User: The target is an exosome subunit from Aciduliprofundum, possibly one domain of it: MIKYIYFRCFAHATEDIDKVRKAFKFITQKDNFKEREEKGYYGNKIIILETKITKKNEVVEFWRRMKDYGIVDEILPMLDEIVDEQGMLYLRFDKQQAYLEKLALTIHGDSIAMHAKLESYPMKKGKAISNFKKFVEEI
The starting binder is an antibody Fv: VH: QVQLKESGPGLVAPSQSLSITCTVSGLSATRYAVNWVRQPPGKGLEWLGMIYWDGDKYYNSTLKSRLSISKDNSKSQIFLKMNSLQTIDDARYYCVRTSAGYPVLVYWGQGTLVTVSA VL: QAVVTQESALTTSPGETVTLTCRSSTGALAVRYDVNWVQEKPDHLFTGLIGAENKRYPGVPARFSGSLIGDKAALTITGAQTEDEAIYFCALIGKEYTVFGGGTKLTVL
Where do they meet?

Model: The heavy chain (HC) faces the target's helical Met78 and Glu81 and its loop residue Ile107. The light chain (LC) covers strands bearing Phe10, Ile46 and Arg92. Numbering is sequential along each chain, and residues without HC or LC belong to the target. All structures and binding changes here are computed, not measured.

User: Suppose HC Leu27Phe + HC Pro103Val is introduced. HC Leu27 has no lasting contact, while HC Pro103, in CDR-H3, rests on Ile107. What happens?

Model: Binding probably weakens, and no reliable pose emerges. Proline's ring may hold the loop in shape, though either mutation could be responsible.

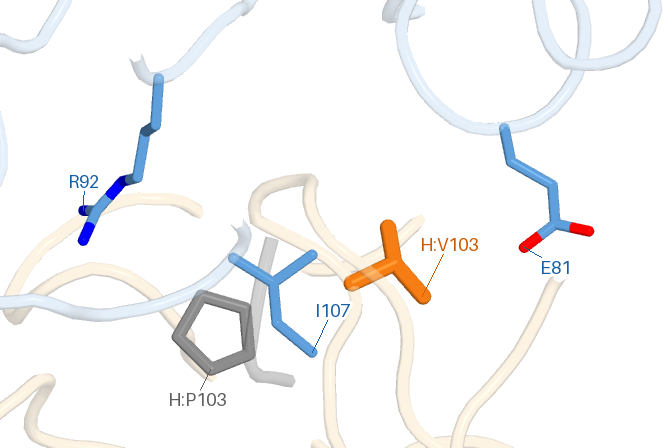
HC Pro103Val, overlaid on the earlier pose near Glu81, Arg92 and Ile107, with the old side chain gray, the new orange and target residues blue. These views use one predicted model apiece and draw its polar contacts as dashes; some don't hold up in repeat predictions, and the text doesn't count them.

User: Does HC Leu27Arg + LC Val31Phe + LC Glu53Gln improve on the start? LC Val31 sits against Phe10, His12 and Ile46, and LC Glu53 forms salt bridges with Arg8 and Arg92.

Model: No, it is predicted to be roughly equal. The arginine grazes Asp80, the phenylalanine loses His12, and the neutral glutamine drops the salt bridges. The contacts don't explain why this costs so little.

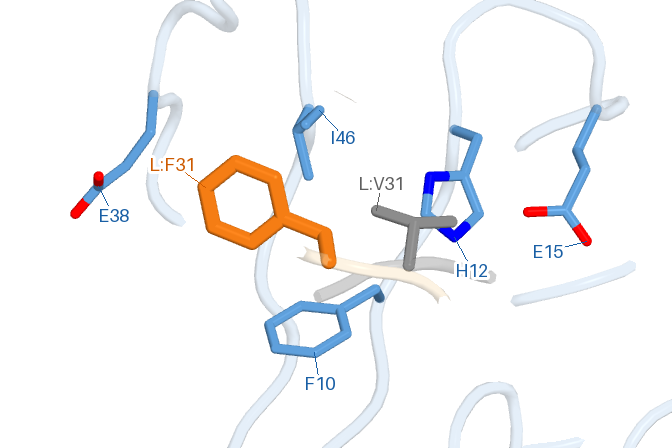
LC Val31Phe with Phe10, His12 and Ile46.

User: What would you expect from LC Gly27Met + LC Asp34Lys? In CDR-L1, the glycine brushes Tyr41 and Tyr42, and the aspartate pairs with Arg92.

Model: Expect much weaker binding, with no dependable pose. Lysine likely repels Arg92, and methionine may crowd the loop.

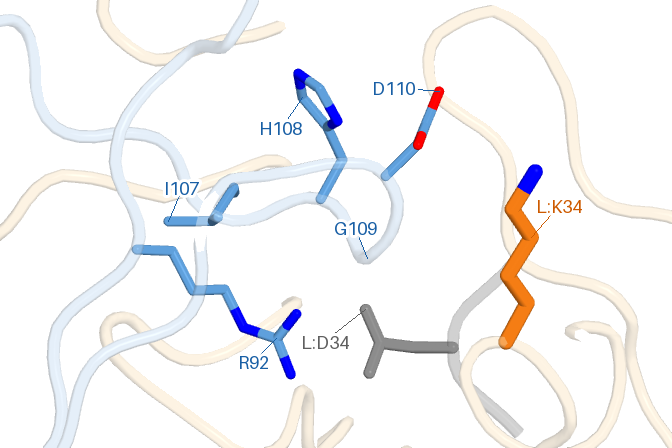
LC Asp34Lys with Arg92 and the Ile107 to Asp110 loop.

User: Suppose we take HC Thr98Tyr + LC Ala30Val + LC Ala52Val. The threonine skims Glu81 and Ile107, LC Ala30 meets Phe10, and LC Ala52 grazes Arg92.

Model: Probably little change. LC Val30 adds Ile46, but the tyrosine finds no stable partner and HC Trp53 leaves Ile107, so gains and losses may cancel.

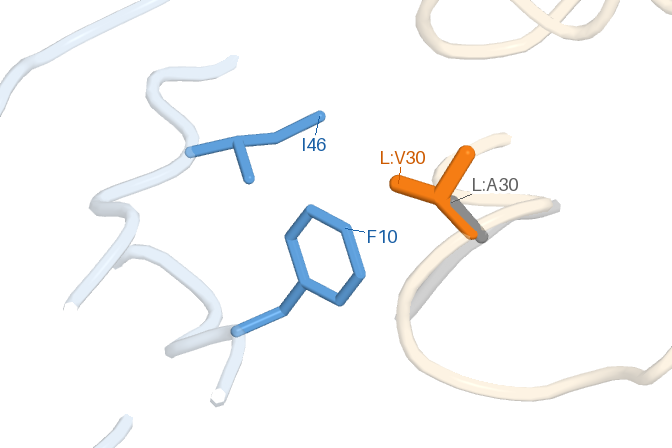
LC Ala30Val with Phe10 and Ile46.

User: Is HC Arg31Asn + HC Gly101Pro + HC Pro103Lys an improvement? The arginine pairs with Glu74 and lies against Met78, the glycine brushes Met78, Thr106 and Ile107, and the proline rests on Ile107.

Model: No, a large predicted step backward, with the placement uncertain. Losing a salt bridge and reshaping CDR-H3 could both contribute.

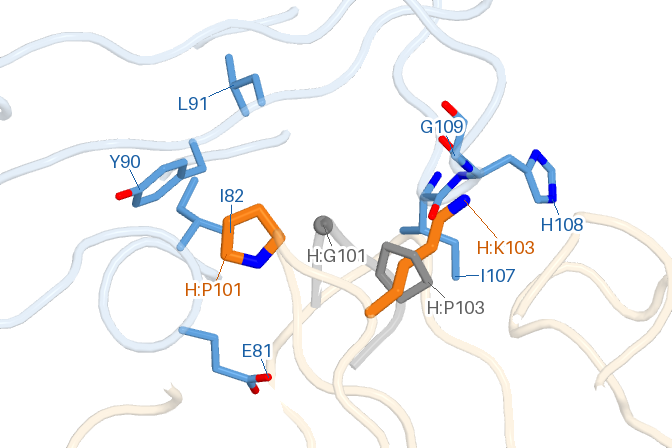
HC Pro103Lys + HC Gly101Pro, overlaid on the earlier pose near Glu81, Tyr90 and Ile107.

User: What would you expect from HC Ser99Thr + LC Tyr57Gln? The serine hydrogen-bonds to Glu81, and the tyrosine has no regular partner.

Model: Expect stronger binding, so both mutations carry forward. The threonine only grazes Glu81 and the glutamine makes no lasting contact, leaving the gain unexplained.

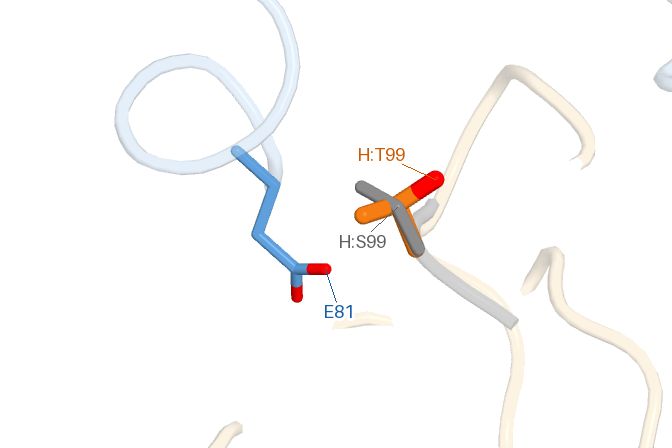
HC Ser99Thr with Glu81.

User: Suppose we add HC Val104Arg + HC Tyr107Asp, both in CDR-H3. The valine has no stable contact, while the tyrosine now lies against Glu81 and hydrogen-bonds to it.

Model: Binding likely improves, making this the best design so far. The arginine hydrogen-bonds to Glu81's backbone, and HC Thr98 settles onto Ile107. The aspartate puts like charge near Glu81, which the arginine may offset.

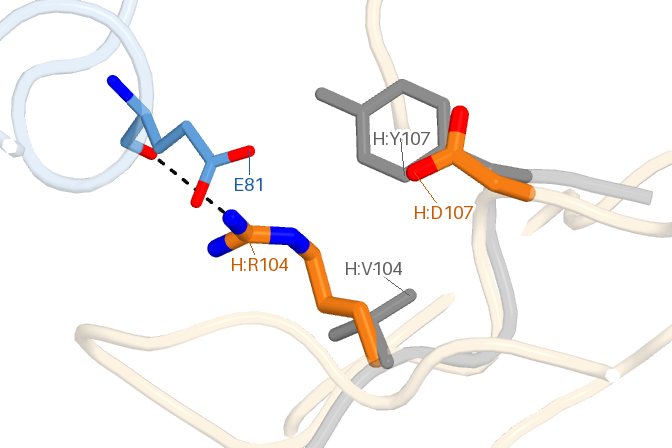
HC Tyr107Asp + HC Val104Arg with Glu81.

User: Does HC Ser28Tyr + HC Gly101Glu + LC Gly27Val beat that? The serine hydrogen-bonds to Pro77's backbone, HC Gly101 now skims Ile82, Tyr90, Leu91 and Arg92, and LC Gly27 brushes Tyr42.

Model: No, predicted binding is far weaker, with no credible pose. Each mutation enlarges a small residue near the target, so crowding is plausible.

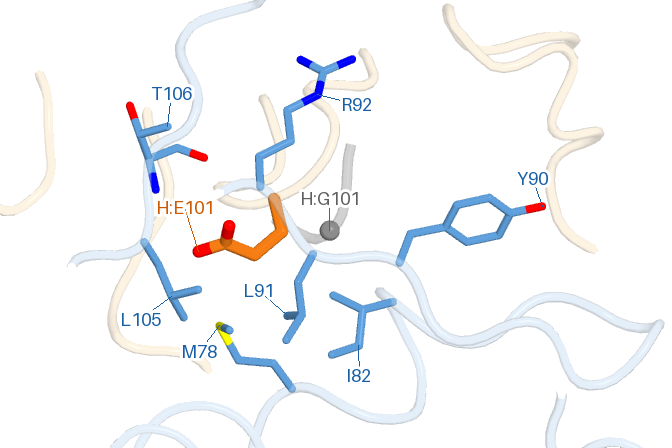
HC Gly101Glu with Ile82, Tyr90, Leu91 and Arg92.

User: What would you expect from HC Ser28Trp + LC Lys95Pro? The serine bonds to Pro77, and the lysine, in CDR-L3, leans on His108.

Model: Expect much weaker binding. Tryptophan merely grazes Pro77, and proline meets Asp110 instead of His108. The lost hydrogen bond or a distorted CDR-L3 may be the cause.

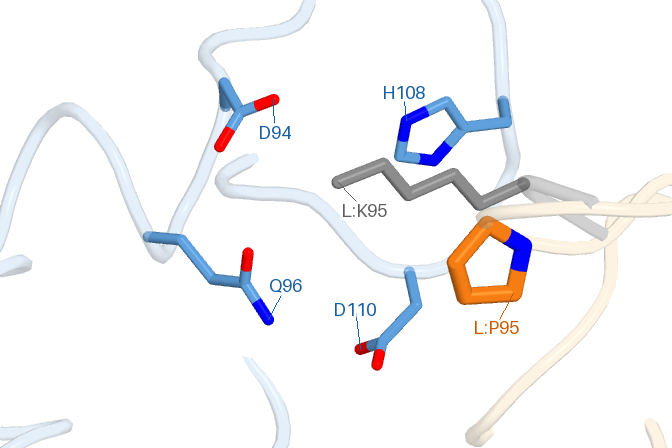
LC Lys95Pro with His108 and Asp110.

User: Suppose LC Val31Ile + LC Arg32His goes in. The valine sits against Phe10, His12 and Ile46, and the arginine against His12.

Model: Binding probably weakens. Isoleucine keeps Phe10 and Ile46 but loses His12, while histidine only skims His12 and Gly109. The looser hold on His12 may contribute, though contacts also shift elsewhere.

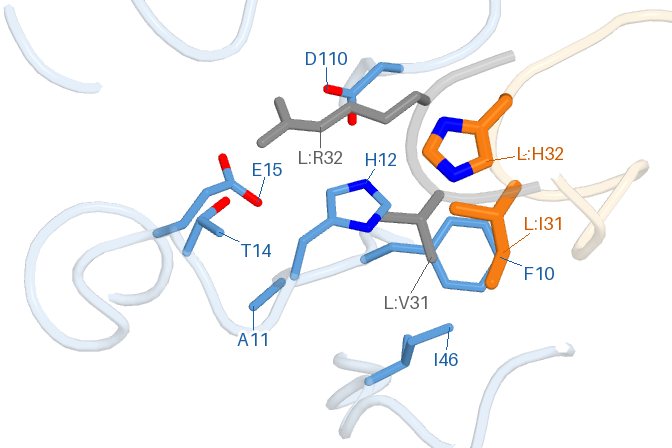
LC Val31Ile + LC Arg32His with Phe10, His12 and Ile46.

User: Is HC Leu27Phe + HC Gly101Arg + HC Pro103Tyr an improvement? The leucine now brushes Glu81, the glycine skims the Tyr90 strand, and the proline nestles against Arg92, Ile107 and His108.

Model: No, a large predicted setback, without a trustworthy pose. Bulky side chains may not fit where CDR-H3 approaches so closely.

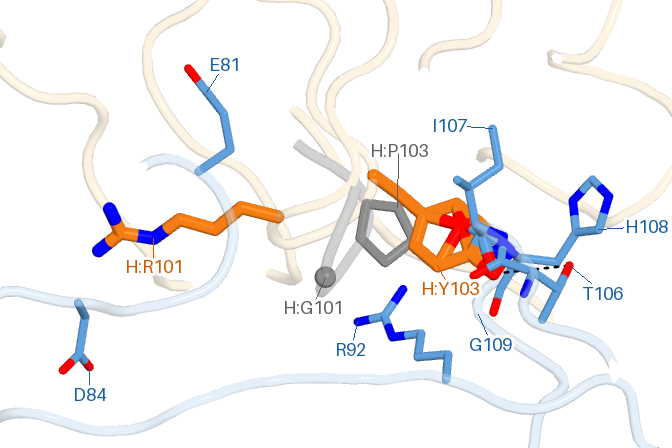
HC Pro103Tyr + HC Gly101Arg with Glu81, Arg92, Ile107 and His108.

User: What would you expect from HC Tyr52Gln + HC Gly101Asp? The CDR-H2 tyrosine covers Ile107, and the glycine lies by Ile82 and the Tyr90 strand.

Model: Expect far weaker binding and an unresolved pose. Glutamine offers Ile107 less nonpolar surface, and aspartate may force a charge into a tight spot.

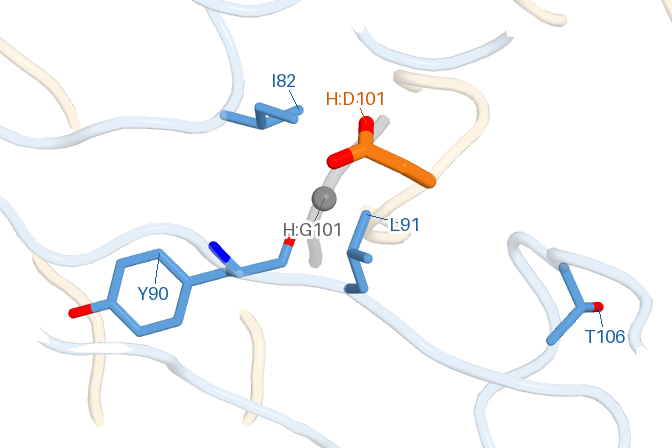
HC Gly101Asp with Ile82, Tyr90, Leu91 and Thr106.

User: Suppose we take HC Tyr32Phe + HC Arg97Lys + HC Gly101Lys. The tyrosine grazes Ile107, the arginine pairs with Glu81, and the glycine has the same neighbors.

Model: Binding probably weakens sharply, and the placement is unclear. Variants with either charge at HC 101 fare badly, suggesting a need for glycine's size or flexibility, though other mutations always accompany them.

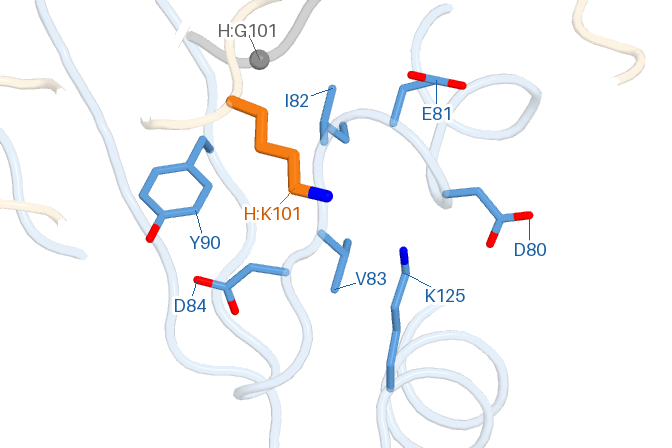
HC Gly101Lys with Glu81, Ile82, Asp84 and Tyr90.

User: Does HC Ala33Val + LC Ala28Leu + LC Arg32Leu beat the best design so far? HC Ala33 brushes Ile107, LC Ala28 brushes Asn44, and the arginine rests on His12.

Model: Yes, a large predicted improvement, and all three carry forward. The valine fits against Ile107, LC Leu28 skims Asn44 and Ile46, and LC Leu32 grazes His12, Gly109 and Asp110. HC Tyr102 also gains Ile82 and Asp84. Better nonpolar packing may help, but no single mutation can take the credit.

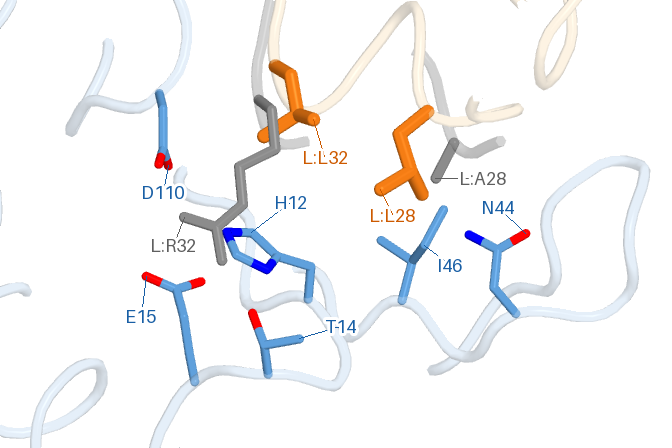
LC Arg32Leu + LC Ala28Leu with His12, Asn44, Ile46 and Asp110.

User: What would you expect from HC Asp107Tyr + LC Gly94Ser? The aspartate now has no lasting contact, and the glycine brushes His108.

Model: Expect much weaker binding. The restored tyrosine only grazes Glu81, and the serine still skims His108. The contacts don't account for the drop.

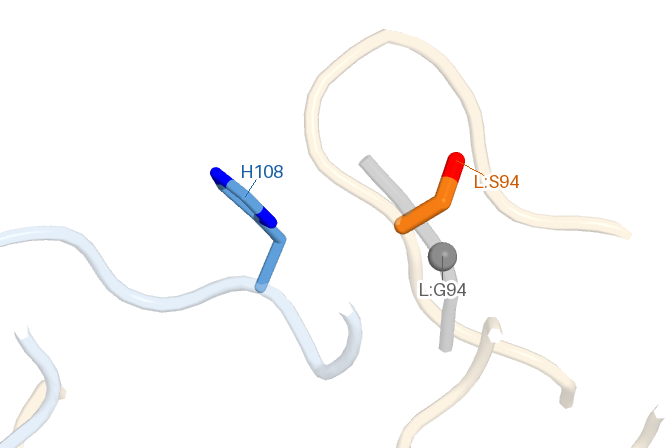
LC Gly94Ser with His108.

User: Which design comes out best?

Model: The one with HC Ala33Val + HC Ser99Thr + HC Val104Arg + HC Tyr107Asp + LC Ala28Leu + LC Arg32Leu + LC Tyr57Gln. It has a confidently modelled interface and is predicted to bind far better than the start.
Its sequence is: VH: QVQLKESGPGLVAPSQSLSITCTVSGLSATRYVVNWVRQPPGKGLEWLGMIYWDGDKYYNSTLKSRLSISKDNSKSQIFLKMNSLQTIDDARYYCVRTTAGYPRLVDWGQGTLVTVSA VL: QAVVTQESALTTSPGETVTLTCRSSTGLLAVLYDVNWVQEKPDHLFTGLIGAENKRQPGVPARFSGSLIGDKAALTITGAQTEDEAIYFCALIGKEYTVFGGGTKLTVL

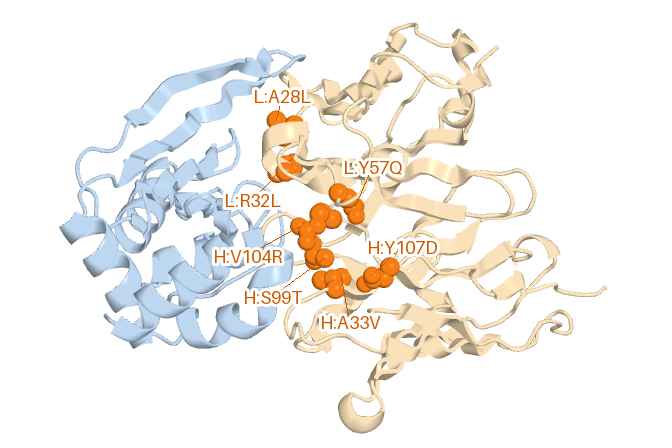
The final complex, with the target pale blue, the binder pale orange and mutated side chains as orange spheres.

User: What does this target want from a binder?

Model: The predictions favor nonpolar and aromatic packing around Ile107, from HC Val33, HC Tyr52, HC Trp53 and HC Pro103. HC Tyr102 covers Ile82 and Tyr90, while compact LC Val31 fits Phe10, His12 and Ile46. Leucines at LC 28 and LC 32 accompany the largest gain.

Charges are complementary: HC Arg31 meets Glu74, HC Arg97 meets Glu81, LC Lys55 meets Asp84, and LC Asp34 and LC Glu53 meet Arg92, although the glutamate may be dispensable. HC Arg104 bonds to Glu81's backbone.

The predictions disfavor replacing HC Gly101, HC Pro103 or LC Gly27, adding bulk at HC Ser28, and reversing the charge at LC Asp34. Each warning is an inference, since those mutations never appear alone in a round.